Nanobody mutations against a Ruminobacter protein adenylyltransferase

A leucine stands out in one loop of the Ruminobacter protein adenylyltransferase, a greasy side chain set between a lysine and a glutamate shortly before a helix. This protein was the target, and the binder was a 113-residue nanobody (VHH). The structures and binding effects described here may be plausible, but all were computed and none was measured.

Target sequence: MHDTQDPYCYPGTEVLRNKLEIKDETELFETEKVLSMLRLLELLKKPLEGRFDFDHLCRIHFYLFQDLYDWAGKIRTVDIGKGNMFCHVKFIEKEATKLFKDLQTETKQNNFTLPRFVERCAFYFSEINAIHPFREGNGRVQREFMRSWAIHCGFKLEFSKVSRQDMLTASRESFVCNYKPMIEIFKNITTELKNTH

Starting nanobody: DVQLVESGGGLVQPGGSLRLSCAASESIFSSNLMAWYRQGPGEQRELVAVITSKGNAAYADSVKGRFTISRDNAKNMVYLLMSNLRPEDTAVYYCNRLLGGPWGQGTQVTVSS

This is the structural model for those sequences.
């Protein structure tokens, strides 16, 4: 019971503690889907303003999950994995700060061609996924971050054009630094907006 | 046979208040999560508020601070107290369990400018 008890879950279960006191895993999954979709639709109308730093990513997570989790917007305190281990909790803030500083530098240069933007989207999306800074909800948060960043840079991302399975496969490949599948995804979903100035 | 009956709608001036009621069959009300939705002219139905059997609530950002959802478990009733109403709140309002089901007829709320 000691090190095996996840502090995020109700005792003796795999159900995440939540503000609605839902104790059934299926009910929590479906409720999270509905409530996070509500918040995502609000962001589609009015994206969160920010500087595209790590704090901006955390604020998106807070916005999407504020109705469910007290840890919304906060870095996880436990190690997690999906086949491969994600960034160790000790290093999340350091790795994220470094990654987002690089992203901000490229954003200020603002000289993306479409092929270059596709490559950099694939890179940043994959690296954010490898960090995986939150206990849950990382995918939705990173997609909204990338969508908002793309618009800022003069591009449009249409995640509805990619299947969940293709995204999972590409993400797994990116863990071993093979970005080619992810680049193909972003090539297929990214278009240039008109007024690039 | 779905027994969801929404009531309490009407015509109200901007800044006004209304209290909507939803009577639900026992089988529907036994759901932990009850919700109010609304559908404006030419729009898709959208979630407005949700409430658990223990009274914990969440709200759409557009109504937060103005609307209050509540429930009476003994009477199988769900309520929506709407305050400081705006023309944008004009819609047909529906209640249901959060995770879906057949819809009632709804109750019309019209906020005149």
């Amino acid at each position: 019971m000691h090190d095996t008890q996840d502090p995020y879950c109700y005792p003796g279960t795999e159900v995440l503690r939540n503000k609605l006191e839902i104790k059934d895993e299926t009910e929590l999954f479906e409720t999270e889907k509905v409530l996070s979709m509500l918040r995502l639709l609000e962001l589609l109308k009015k994206p969160l303003e920010g500087r595209f730093d790590f704090d901006h990513l955390c604020r998106i997570h807070f916005y999407l999950f504020q109705d469910l989790y007290d840890w919304a917007g906060k870095i996880r305190t436990v190690d997690i994995g999906k086949g491969n281990m994600f960034c160790h909790v000790k290093f999340i803030e350091k790795e994220a700060t470094k990654l987002f500083k690089d992203l901000q530098t490229e954003t200020k240069q603002n000289n993306f061609t479409l092929p270059r933007f596709v490559e950099r989207c694939a890179f940043y999306f994959s690296e954010i996924n490898a960090i995986h800074p939150f206990r849950e909800g990382n995918g939705r948060v990173q997609r909204e971050f990338m969508r908002s960043w793309a618009i800022h840079c003069g591009f449009k991302l249409e995640f509805s054009k990619v299947s969940r399975q293709d995204m999972l496969t590409a993400s797994r490949e990116s863990f071993v630094c093979n970005y080619k599948p992810m680049i193909e995804i972003f090539k297929n979903i990214t278009t240039e907006l008109k007024n690039t100035h | 046979d779905v027994q969801l009956v929404e009531s309490g709608g009407g015509l109200v001036q901007p800044g006004g208040s209304l209290r909507l009621s939803c009577a639900a069959s026992e089988s529907i009300f036994s759901s932990n999560l009850m919700a109010w939705y609304r559908q404006g002219p030419g729009e898709q139905r959208e979630l407005v508020a949700v409430i658990t059997s223990k009274g914990n609530a969440a709200y759409a950002d557009s109504v937060k601070g103005r609307f209050t959802i509540s429930r009476d478990n003994a009477k199988n009733m769900v309520y929506l107290l709407m305050s400081n109403l705006r023309p944008e709140d004009t819609a047909v309002y529906y209640c249901n369990r959060l995770l879906g089901g057949p819809w009632g007829q709804g109750t019309q709320v019209t906020v005149s400018s």

Numbering runs sequentially along each chain and follows no antibody scheme. Each mutant was made from the current lead, meaning the best design up to that point. At first that was the starting nanobody, which could not be placed reliably on the target.

Adding L33M/L98Y to the binder was predicted to make binding weaker. A leucine in CDR1 became a flexible methionine, and one in CDR3 became a bulky tyrosine. Neither parent nor mutant had a trustworthy pose, so the loss could not be traced to a contact or to either mutation alone.

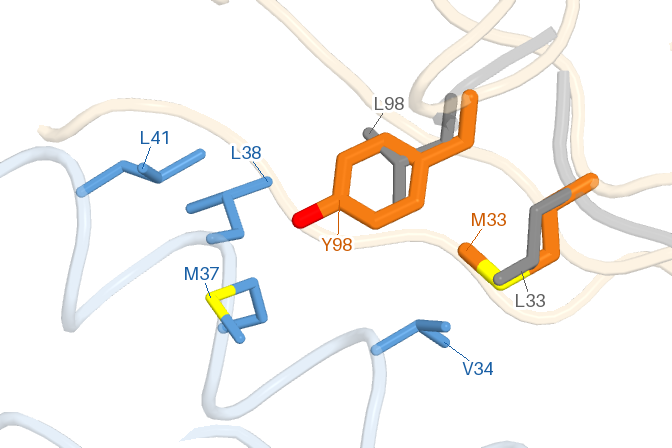
L33M/L98Y near target V34, M37, L38 and L41, with the old binder laid onto the new pose, old side chains in gray, new ones in orange and target residues in blue. Throughout, dashed lines are the polar contacts of just the one model drawn; some don't hold up in repeat predictions, and the text doesn't count them.

Modelled binding by the K54Y/L99Y mutant trailed that of the current lead. Tyrosines replaced a positive charge in CDR2 and an aliphatic side chain in CDR3. Tyrosine is common in antibody interfaces, but this pair produced no settled binding mode.

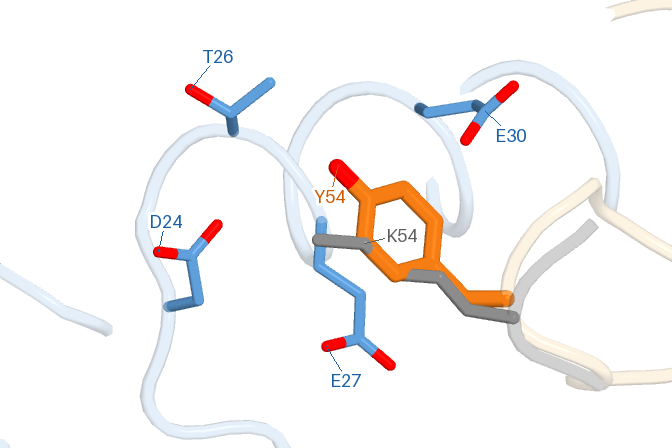
K54Y near target D24, T26, E27 and E30, with the old binder laid onto the new pose.

In this binder, Y59K/L98Q reduced predicted binding. The mutations exchanged a CDR2 aromatic ring for a charge and a CDR3 leucine for a polar amide. Losing hydrophobic surface may have mattered, though the placement was too uncertain to tell.

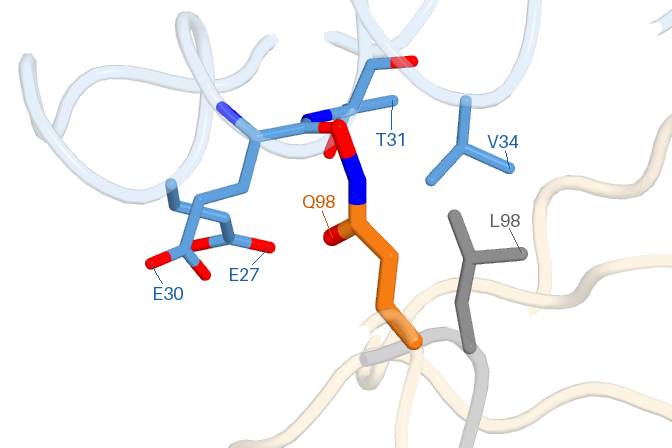
L98Q with target E27, E30, T31 and V34.

The L98F mutant's computed affinity sank below that of the current lead. Here binder position 98 changed alone and stayed hydrophobic. That hinted that a rigid ring was a poor substitute for leucine, but there were no dependable contacts to show why.

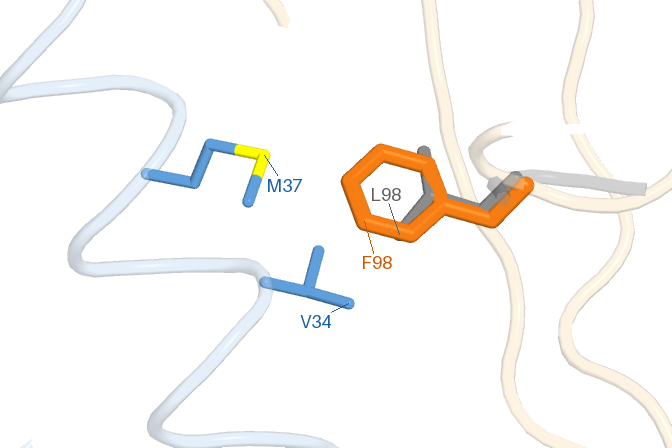
L98F beside target V34 and M37, with the old binder superposed on the new pose.

Introducing N56H was expected to weaken binding. It replaced a small amide in CDR2 with a larger, mostly neutral imidazole. The nanobody's position remained unresolved, leaving the result unexplained.

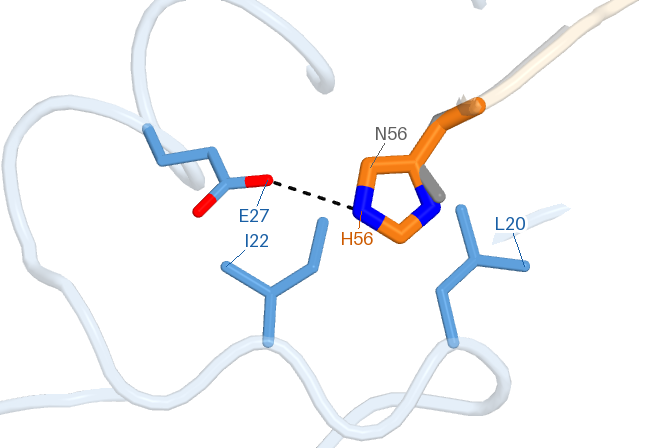
N56H near target L20, I22 and E27, with the old binder laid onto the new pose.

Predicted binding by the T52L/L98T mutant resembled that of the current lead. CDR2 gained a leucine while CDR3 lost one, and still no clear pose emerged. The mutations could have been neutral individually or could have cancelled out. Neither was kept.

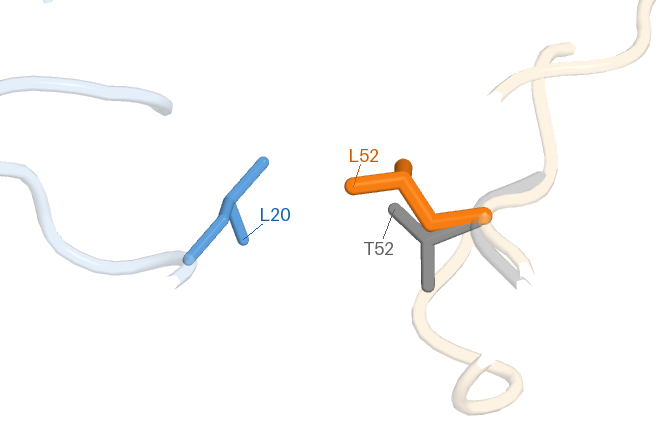
T52L beside target L20, with the old binder superposed on the new pose.

In this nanobody, L98H lowered modelled binding. Histidine put a polar ring in place of the CDR3 leucine, again without a credible pose. Taken with L98F, it suggested that leucine suited this position better than a ring of either polarity.

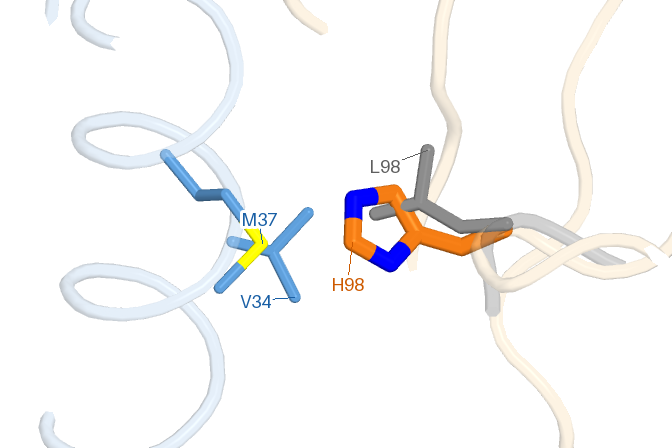
L98H near target V34 and M37, with the old binder laid onto the new pose.

The N56K mutant's predicted affinity rose far above that of the current lead. Where the asparagine version had no definite placement, the new CDR2 lysine lay against target L20, the loop leucine, and against E21, with which it formed a salt bridge. Lysine offers a hydrocarbon stem for a leucine and a positive tip for a glutamate, a combination that histidine lacks and that may have helped here. N56K was carried forward.

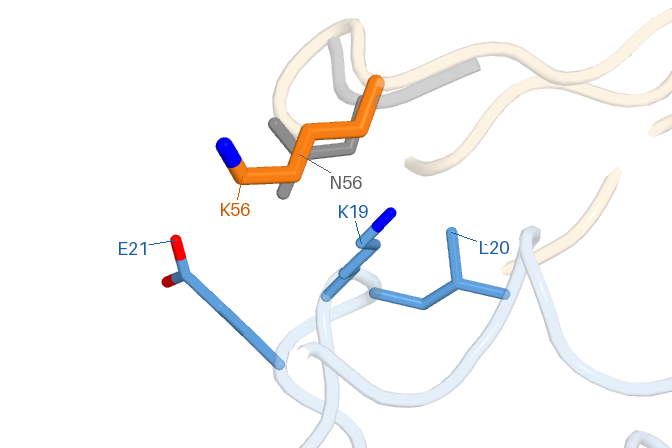
N56K with target K19, L20 and E21.

Adding F29I/T52S to the binder was predicted to make binding tighter. Position 29 in CDR1 had no consistent contact with the target before or after, while serine 52 in CDR2 rested on target L20 just as threonine had. Binder L33 lost its packing against target T31, and binder K54 and K56 both lost their salt bridges to target E21. These contacts did not explain the gain, and neither mutation could be credited alone, but the salt bridges evidently were dispensable. Both mutations joined the current lead.

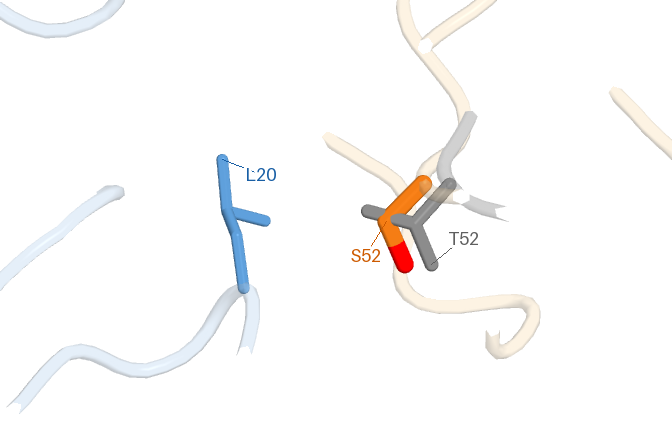
T52S beside target L20.

Computed binding by the L33V mutant fell behind that of the current lead. The CDR1 leucine had packed against target I22 and E27, which the shorter valine only grazed. Binder V50 picked up packing with target L35, as did binder K56 with target L20, but this apparently did not make up for the shorter reach.

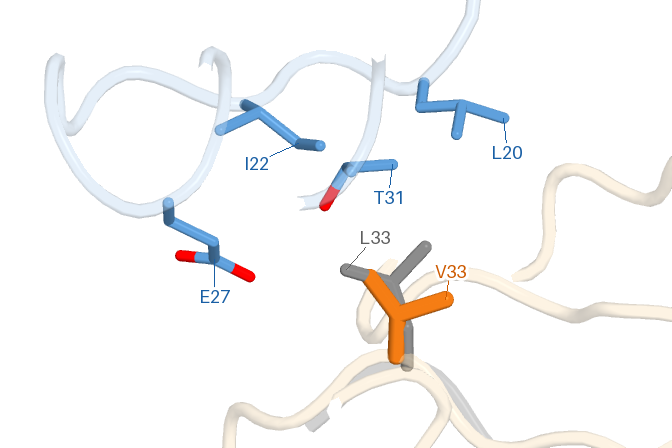
L33V among target L20, I22, E27 and T31.

In this binder, A58V boosted predicted binding. Both alanine and valine at this CDR2 position sat against target D67, in a loop. The two extra methyl groups probably filled the space there more fully, a reminder that a charged residue can also serve as a packing surface. The gain came even though binder L33 loosened against target E27, and A58V was kept.

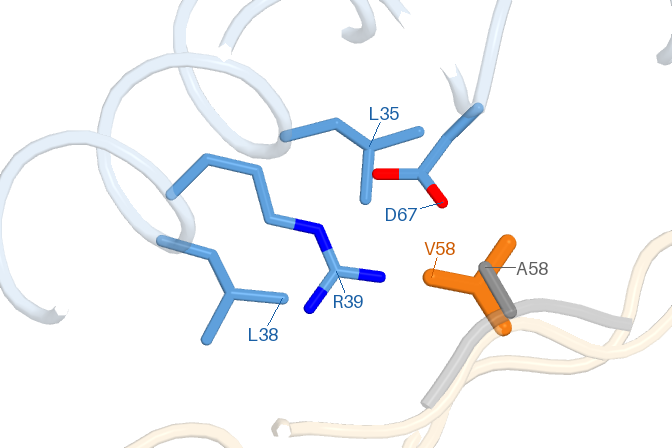
A58V with target L35, L38, R39 and D67.

The L33M mutant's expected affinity stayed about level with that of the current lead. By now the CDR1 leucine only brushed target L20, I22, E27 and T31, whereas methionine packed against the last three. The cost of ordering a more flexible side chain may have offset the closer fit. Leucine stayed.

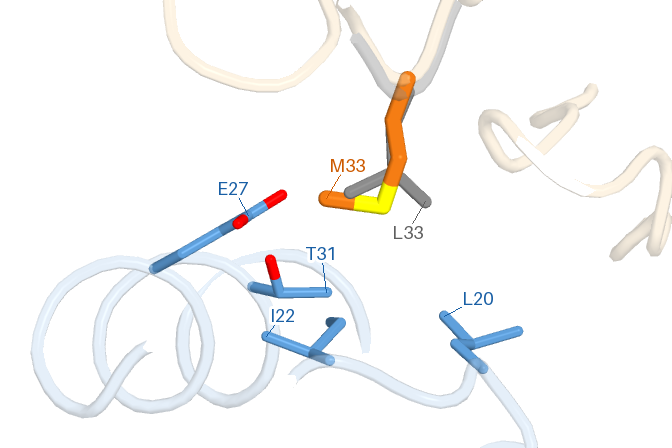
L33M among target L20, I22, E27 and T31.

Putting L33R into the binder was predicted to make binding far weaker. Leucine's light contacts with target L20, I22, E27 and T31 gave way to a complex with no reliable arrangement. A nearby glutamate might seem to invite arginine, but a long, charged side chain was perhaps too hard to accommodate beside the target's leucine and isoleucine.

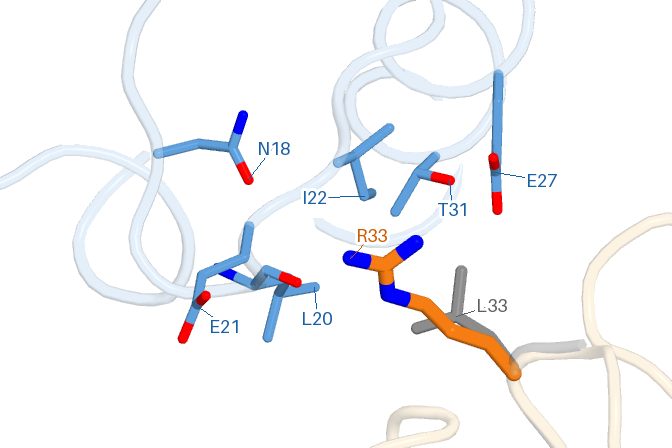
L33R laid onto the earlier design's pose, near target L20, E21, I22, E27 and T31.

Modelled binding by the K56Y mutant was similar to that of the current lead. The CDR2 lysine had been making only glancing contact with target K19 and L20, and tyrosine settled against both. A positive charge at binder position 56 therefore seemed unnecessary in this background, although the added packing brought no clear advantage. Lysine was retained.

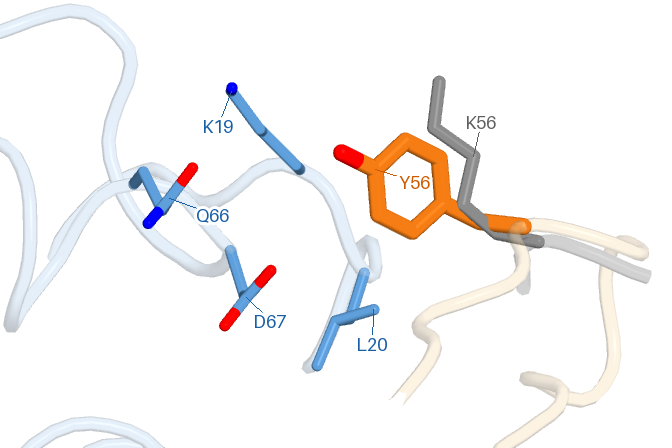
K56Y with target K19, L20, Q66 and D67.

In this nanobody, L98W sharply reduced predicted binding. The CDR3 leucine had rested on V34 in the target helix. Tryptophan spread across target T31, V34 and L35 and hydrogen bonded to T31. Binder L33 also gained packing with target L20 and I22, and binder K54 regained its salt bridge to target E21. However, framework L47 of the binder lost its packing against target L38, as did binder L99 against target E27. The large indole plausibly shifted the nanobody on the helix, at a cost the new contacts could not repay.

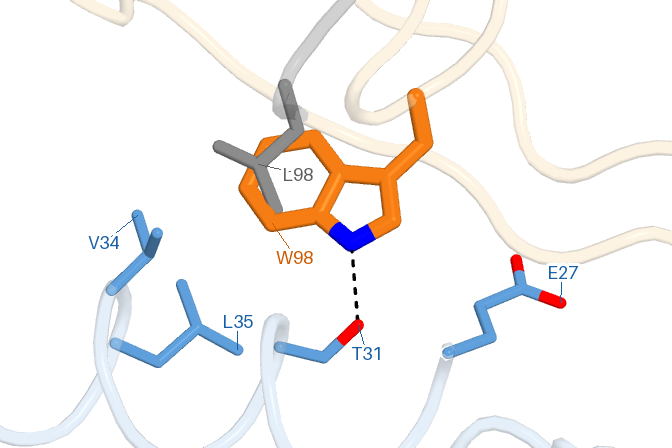
L98W with target E27, T31, V34 and L35.

The L33R/L99F mutant's computed affinity dropped far below that of the current lead. Binder L99 in CDR3 had lain against target E27 and E30, with binder L33 lightly touching the neighbouring patch, but the mutant could not be placed with confidence. Since L33R alone had caused a large loss, this said little about phenylalanine at 99.

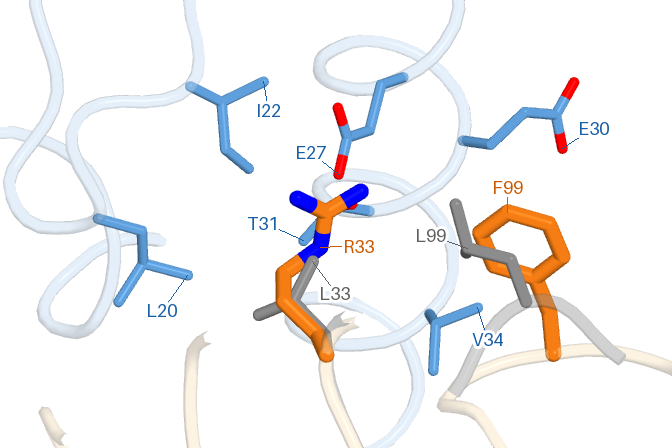
L33R/L99F laid onto the earlier design's pose, near target L20, I22, E27, E30, T31 and V34.

Adding S52D/Y59G to the binder was expected to make binding much weaker. In CDR2, S52 had packed against target L20 and Y59 had made a backbone hydrogen bond to target R39, whereas the mutant had no dependable pose. Aspartate may have pressed a charge against the leucine, and glycine may have loosened the backbone that made the hydrogen bond. The two effects could not be separated.

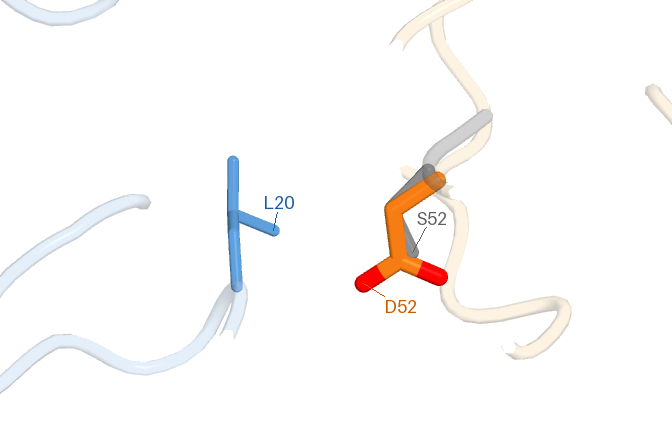
S52D laid onto the earlier design's pose, beside target L20.

The best design overall was F29I/T52S/N56K/A58V, which had a confidently modelled interface and was predicted to bind far better than the starting nanobody.

Final sequence: DVQLVESGGGLVQPGGSLRLSCAASESIISSNLMAWYRQGPGEQRELVAVISSKGKAVYADSVKGRFTISRDNAKNMVYLLMSNLRPEDTAVYYCNRLLGGPWGQGTQVTVSS

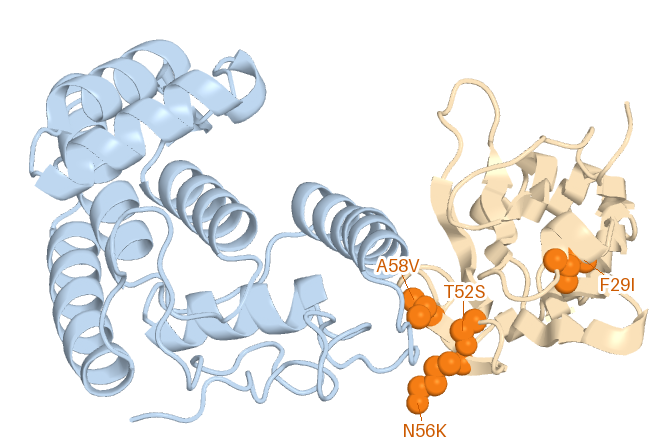
The whole final complex, with the target in pale blue, the binder in pale orange and the side chains that differ from the start as orange spheres.

The predictions favored a binder that covered the target's helical face from E27 to E42 while also reaching the loops at L20 and D67. Three binder leucines lay along the helical face: L99 on target E27 and E30, L98 on V34, and framework L47 on L38. Binder Y59 and D61 added backbone hydrogen bonds to target R39 and E42 respectively, with D61 also packing against E42. Binder L47 and D61 were never varied, and Y59 and L99 changed only in pairs, so keeping them is a cautious default.

On the loop side, the predictions favored a small, uncharged residue at binder position 52 against target L20, although that position was never changed alone. They preferred valine over alanine at binder 58 against target D67. At binder 56, they favored lysine or tyrosine, both long side chains with carbon surface to offer target L20. Binder position 33 did best with leucine or methionine facing target I22 and E27.

The predictions argued against aromatic rings at binder position 98, against valine and especially arginine at 33, and against the S52D/Y59G pair. They also gave little reason to chase extra contacts or salt bridges for their own sake, particularly when those came at the expense of leucine packing along the target helix.